# Mutating a nanobody against a DUF192 protein

The target is a bacterial DUF192 domain-containing protein: MIITNSDRGTVLGEAIEVAVTAAQRVKGLLGRDCLADGQGLLFKGTSSLHTFFMQFPIDVVFMDKQGKVLKSARDVKPFKIVIAPFRSYYALELPVGSIDGSSTRVGDRVLFLEEDEPDSRIA

The starting nanobody, numbered sequentially along its chain: QVQLQESGGGLVQAGGSLRLSCAVSGSSGTILRMGWYRQAPGKQREFVASINTGGSTNYRDSVKGRFTISRDNAKNTVYLQMNSLKPEDTAVYYCNAWIADPYNPRLVSQYWGQGTQVTVSS

Modelled complex:
Amino acid sequence: MIITNSDRGTVLGEAIEVAVTAAQRVKGLLGRDCLADGQGLLFKGTSSLHTFFMQFPIDVVFMDKQGKVLKSARDVKPFKIVIAPFRSYYALELPVGSIDGSSTRVGDRVLFLEEDEPDSRIA
Amino acid sequence: QVQLQESGGGLVQAGGSLRLSCAVSGSSGTILRMGWYRQAPGKQREFVASINTGGSTNYRDSVKGRFTISRDNAKNTVYLQMNSLKPEDTAVYYCNAWIADPYNPRLVSQYWGQGTQVTVSS
């Protein structure tokens, strides 16, 4: 999945995974030692996130159901809780620096560009 | 179904001690953080102490060295040992827990107890 900031004309990620399998929901980014540029993990139907037992910091973007950015949290270290704002629906975990590199700000509109894939495992 | 039950509050003279307990029941997710907040009448609720599942602790500066938080993971219980109590420690003390969702464990929700009164007389 490709995720873009339409207000800035920038790309947040080119190889974004959606947390749809039981393994993805259970593990998330646990057990990884990094995220490569363009990678990330998208949660749907979200609440607050935690980074307990993660091995690296991340950037986090919370969005409403229409893709409006509600909160951005830079350089979230392991063993933290990131509080989801009211009306959050999406949470996007990205490499550190992705928020600044895309110039993403609260209020920006984000677009989700799904690949044309007939057997997608969307939950 | 998640319930937090505080106990151990009461009336104590300045310089005295109390031990608060909070037991979590009905949880099927990992309890990542437990802690204590307090609220005096007419004031905002304020952080007191927290303990993470790995044992790491954090304290409000005004209680550091007087209060000790500890956790019994087998009992899903957190304790607050309050020593050298002062009249300004008088408040309702609330237990707090951050519990991971059992089906989506990267997600976490906050739960609160109903509070226990601590009154420190001069």

All structures here are predicted, and every change in binding is a computer model's assessment of those structures, not a measurement.

## CDR3 beside the target's S47

Round 1 makes S109→N in the binder's CDR3, where the serine only grazes the target's S47. Against the starting design, the predicted advantage goes to the variant. N109 hydrogen-bonds to S47, probably because its longer amide side chain spans a gap that serine cannot. This variant becomes the parent sequence, on which the next mutations are made.

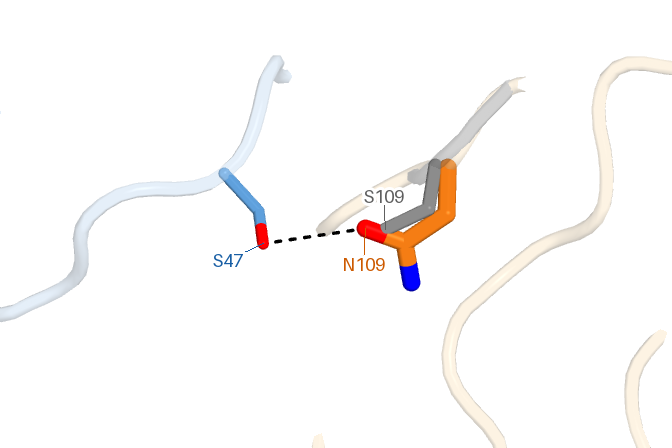
S109→N beside the target's S47, with the old side chain in gray, the new one in orange and target residues in blue. Here and below, any dashes link polar atoms that lie close in one sampled model; the description keeps to bonds found in a majority of the models.

## The loops around the target's H50, F52 and F53

Round 2 tries N52→F + A100→T. The binder's N52, in CDR2, rests against the target's F52, while A100, in CDR3, brushes the target's H50. The variant is predicted to reduce binding sharply. No reliable bound arrangement emerges, so there are no new contacts to read. A bulky ring at 52 or a branched side chain at 100 might crowd the site.

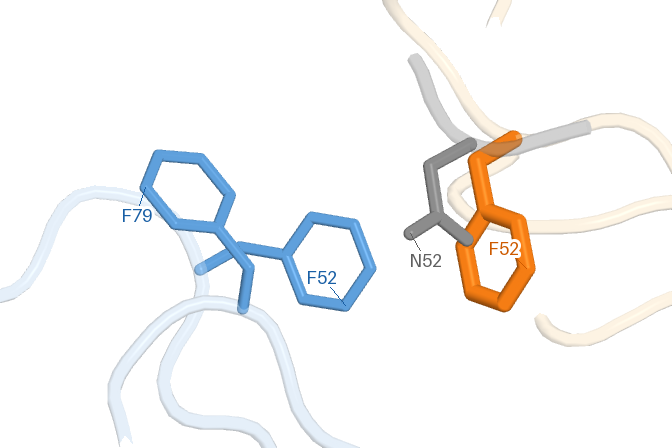
The binder's N52→F with the target's F52 and F79.

Round 3 combines T53→W + W98→L + R106→T + N109→T. T53 leans on the target's F52, W98 covers its I81 and I83, and N109 bonds to its S47. R106 lies against the target's F43, hydrogen-bonds to the H50 backbone and forms a salt bridge with E93. Once these mutations are introduced, predicted binding becomes far weaker. The model cannot place the binder convincingly, and with so many contacts disturbed, no single mutation can be blamed.

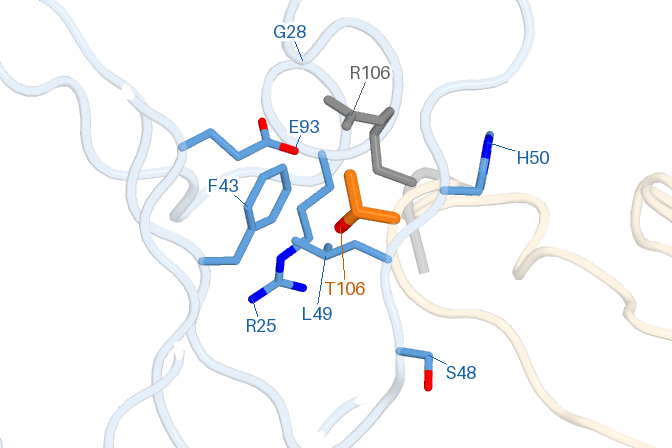
R106→T, laid onto the parent's pose, with the target's R25, G28, F43, S48, L49, H50 and E93.

Round 4 is L32→Y + P105→V. L32, in CDR1, sits against the target's H50 and F52, and P105, in CDR3, contributes a backbone hydrogen bond to H50. The prediction: a much worse binder. Its position on the target is unresolved. Tyrosine may be too large for leucine's place, or valine may alter the loop's shape.

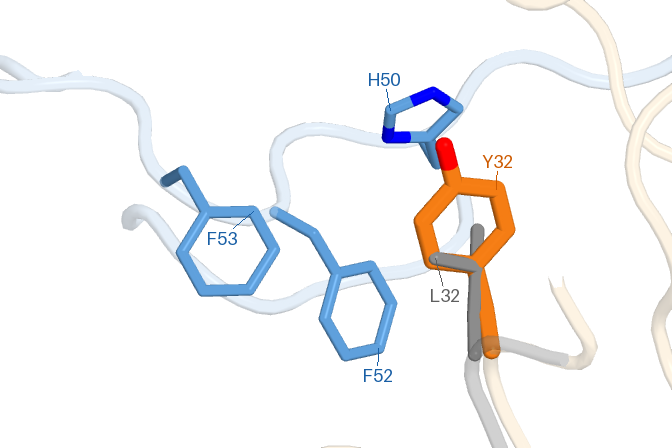
L32→Y with the target's H50, F52 and F53.

Round 5 makes N52→D + T53→I, at neighboring CDR2 positions that both touch the target's F52. The pair leaves the binder stronger in the prediction. D52 keeps that contact, and I53 meets both the target's F52 and F53. Replacing threonine's hydroxyl with hydrocarbon plausibly suits these aromatic rings, while aspartate preserves asparagine's size, though neither mutation is tested alone. Both join the parent sequence.

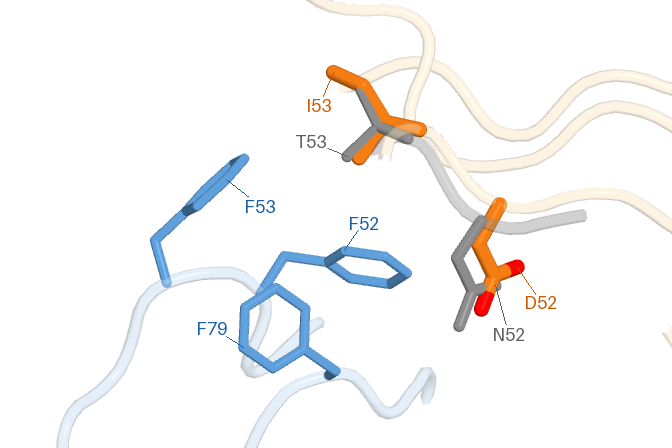
T53→I + N52→D with the target's F52, F53 and F79.

## CDR3 along the target's F43 to H50

Round 6 tries L32→V + A100→N + L107→G + V108→F. L32 contacts the target's H50 and F52, A100 skims H50, and L107 lies against F43, S47 and L49. V108 pairs its backbone with the target's S48 and nestles against S48, L49 and H50. The variant's predicted grip is far looser than before, and no trustworthy complex results. Glycine removes a hydrophobic side chain and adds flexibility right beside a new bulky ring, which could upset the backbone pairing.

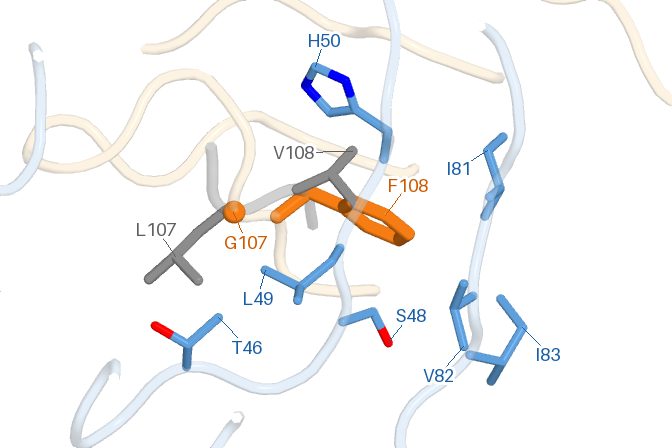
V108→F + L107→G with the target's T46, S48, L49, H50, I81, V82 and I83.

Round 7 makes R106→L alone, replacing the arginine that touches the target's F43, bonds to its H50 backbone and pairs with its E93. Against the parent sequence, the predicted advantage lies with the parent. L106 keeps the backbone pairing with H50 and contacts the target's L29, L30 and F43. However, the salt bridge and the side-chain hydrogen bond disappear, and the binder's N104 leaves F43. In this version of the loop, the added hydrophobic contact apparently does not repay those losses.

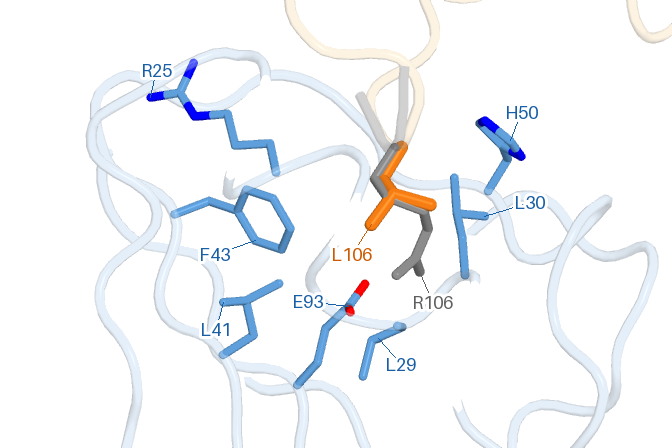
R106→L with the target's R25, L29, L30, L41, F43, H50 and E93.

Round 8 pairs V108→S + N109→H. V108 fits against the target's S48, L49 and H50, and N109 hydrogen-bonds to its S47. The predicted effect is to reduce binding. S108 retains the backbone pairing with S48 and adds a backbone bond to S47, while the binder's W98 reaches S48. But valine's packing is gone, and H109 only grazes S47. Backbone bonds seem unable to make up for these lost side-chain contacts, so the parent sequence stays.

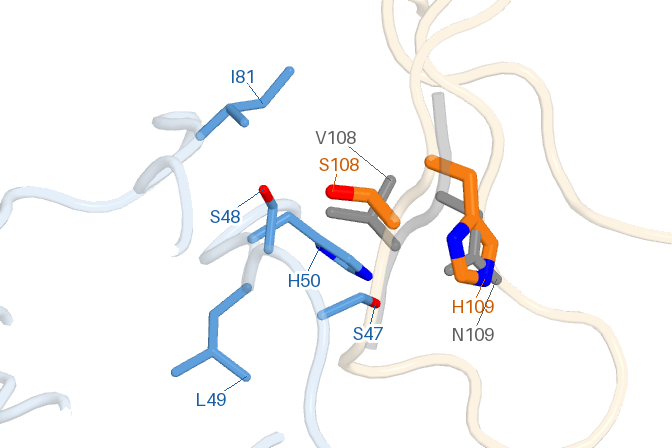
V108→S + N109→H with the target's S47, S48, L49, H50 and I81.

Round 9 tries R106→T + V108→Y, changing the residues whose backbones pair with the target's H50 and S48, respectively. With both introduced, the binder is expected to be much weaker. The model finds no dependable placement. Threonine cannot supply arginine's salt bridge, and tyrosine may overfill valine's space, but their effects cannot be separated.

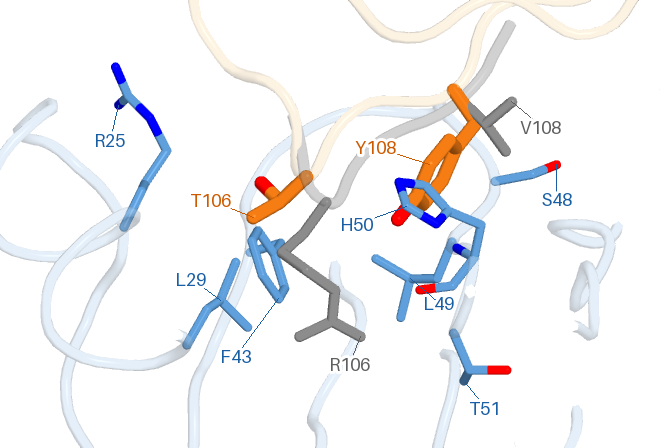
R106→T + V108→Y, laid onto the parent's pose, with the target's R25, L29, F43, S48, L49, H50 and T51.

## CDR3 near the target's R25 to L30

Round 10 is A100→P + P105→W. A100 has only a glancing contact with the target's H50, to which P105 makes a backbone hydrogen bond. The prediction: a better binder. W105 keeps that bond and spreads across the target's V26, L30, H50 and F53, although the binder's I53 loses touch with F53. P100 still just brushes H50. The broad tryptophan ring is the likeliest contributor, but proline may also help by stiffening the loop. Both are carried forward.

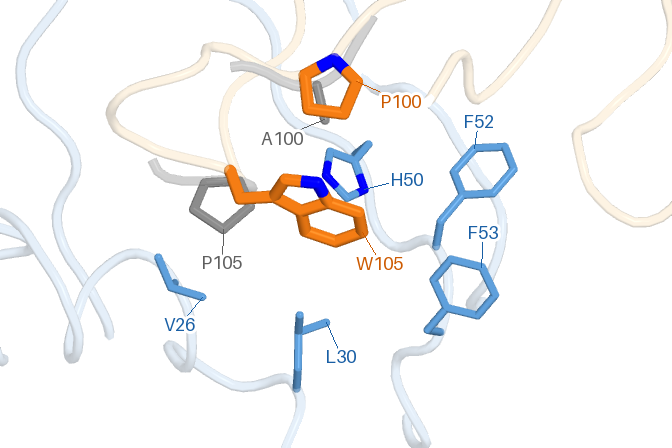
P105→W + A100→P with the target's V26, L30, H50, F52 and F53.

Round 11 makes R33→L + R106→L. R33, in CDR1, rests on the target's I81. R106 now touches the target's L30 and F43, and still bonds to H50 and E93. These mutations leave an about equally good binder in the prediction.

L33 keeps the I81 contact. L106 gives up H50 and E93, instead pairing its backbone with the target's R25 and lying against R25 and F43. Elsewhere, the binder's I53 regains the target's F53 and V108 reaches I81, while N104 loses F43, W105 loses L30 and L107 loses S47. The gains and losses appear to cancel, and the parent sequence is kept.

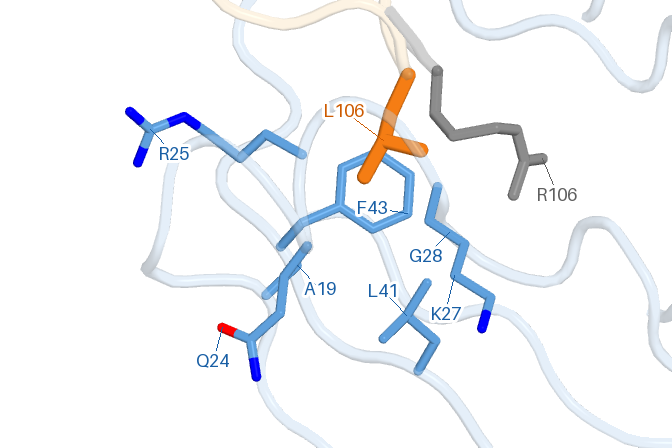
R106→L with the target's A19, Q24, R25, K27, G28, L41 and F43.

Round 12 combines N58→D + P102→S + W105→R + R106→L. N58, in CDR2, and P102, in CDR3, have no lasting contact with the target. W105 covers the target's V26, L30, H50 and F53, and R106 holds its links to L30, F43, H50 and E93. The variant's computed grip is tighter than before.

D58 and S102 still make no steady contact. R105 keeps V26 and the backbone bond to H50, and both R105 and L106 pair their backbones with the target's R25. L106 also lies against R25, G28 and F43. The binder's Y103 gains R25, I53 regains F53 and V108 reaches I81, while N104 loses F43 and L107 loses S47.

The loop seems to settle against R25, perhaps helped by removing the proline at 102. R106→L has now appeared in a predicted loss, a tie and a gain, so its value probably depends on the surrounding sequence. All four mutations enter the parent sequence, and none can take sole credit.

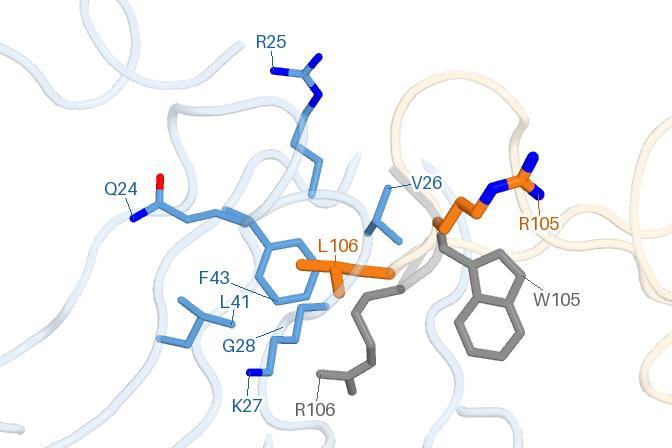
R106→L + W105→R with the target's Q24, R25, V26, K27, G28, L41 and F43.

## The CDR3 backbone and the flanking loops

Round 13 tries Y103→R + L107→P. Y103 lies against the target's R25 and bonds to it through its backbone, and L107 touches the target's F43. Against the parent sequence, the parent has a large predicted advantage. The variant has no credible bound structure. A new arginine could be repelled by R25, and proline could kink the segment that runs along the target.

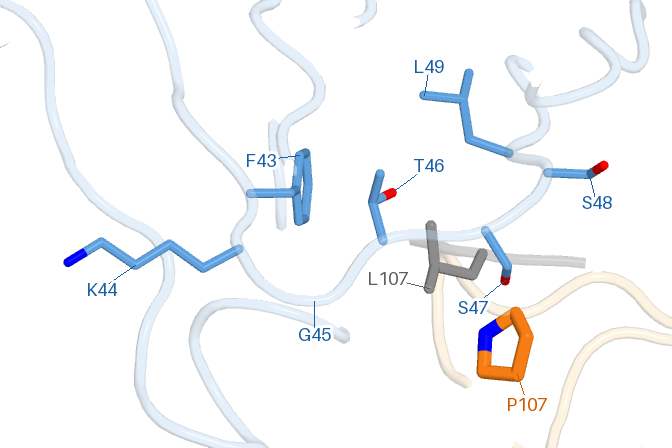
L107→P with the target's F43, K44, G45, T46, S47, S48 and L49.

Round 14 makes R33→L + V108→P. R33 contacts the target's I81, while V108 pairs with the S48 backbone and fits among S48, L49, H50 and I81. The modelled effect is a steep drop in binding, with no well-defined complex. Since R33→L was part of a tie in round 11, suspicion falls on the proline, which lacks a backbone NH and may break the pairing with S48.

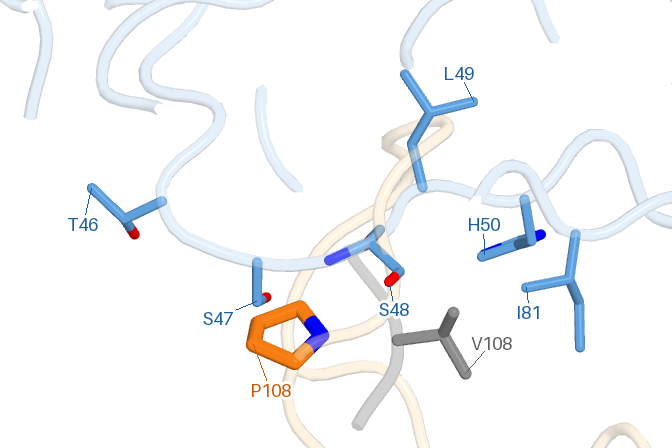
V108→P, laid onto the parent's pose, with the target's T46, S47, S48, L49, H50 and I81.

Round 15 is I53→K + R105→Y. I53 sits against the target's F52 and F53. R105 touches the target's V26 and bonds through its backbone to R25 and H50. Once the pair is introduced, the binder is predicted to be far weaker, and its placement is uncertain. Position 105 has accepted an aromatic residue before, albeit in a different loop sequence, so a charged lysine against the target's phenylalanines is the likelier problem.

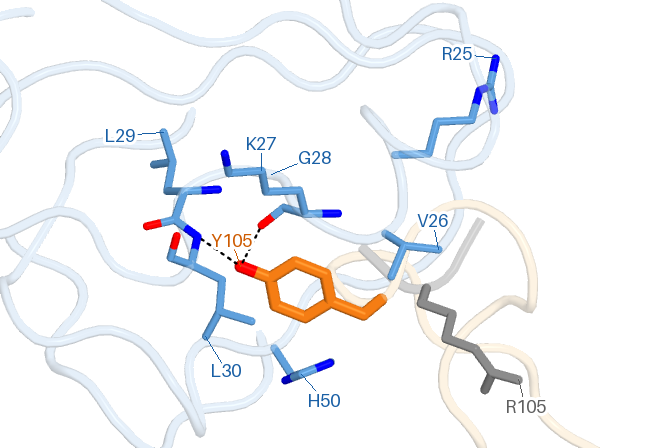
R105→Y with the target's R25, V26, K27, G28, L29, L30 and H50.

## The whole interface

The best design comes from round 12. It has a confidently modelled interface and is predicted to bind far better than the start. It carries N52→D + T53→I + N58→D + A100→P + P102→S + P105→R + R106→L + S109→N.

Its sequence is: QVQLQESGGGLVQAGGSLRLSCAVSGSSGTILRMGWYRQAPGKQREFVASIDIGGSTDYRDSVKGRFTISRDNAKNTVYLQMNSLKPEDTAVYYCNAWIPDSYNRLLVNQYWGQGTQVTVSS

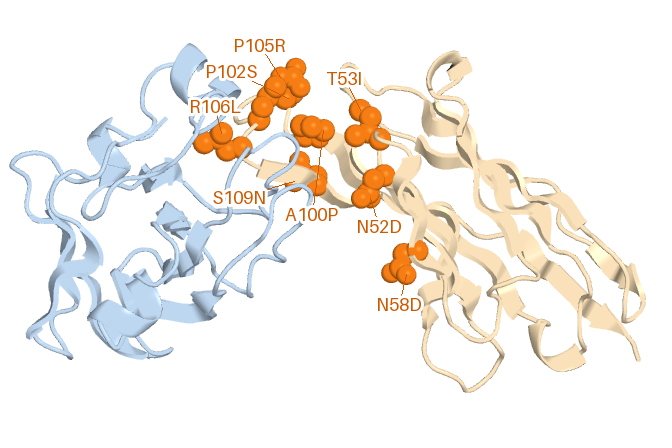
The final complex, with the target in pale blue, the binder in pale orange and side chains that differ from the start as orange spheres.

The predictions favor a CDR3 that lies backbone to backbone with the target, using binder positions 105 and 106 at the target's R25 and 108 at its S48. Along that stretch, they favor a compact hydrophobic valine at 108, leucine at 107 against the target's F43, and asparagine at 109 to reach its S47. Position 105 accommodates tryptophan or arginine, depending on context. Position 106 works as arginine paired with the target's E93, or as leucine when the loop, including Y103, settles against the target's R25.

Around this core, the preferred designs cover the target's H50, F52 and F53 with the binder's L32 and I53, keeping a small polar residue at binder position 52. The binder's W98 covers the target's I81 and I83, with R33 also on I81.

The predictions argue against proline at binder positions 107 or 108, glycine at 107, serine or large rings at 108, large rings at 32 or 52, threonine at 106, and lysine or tryptophan at 53. Each of these was tried only alongside other mutations, so they are cautions and not established rules.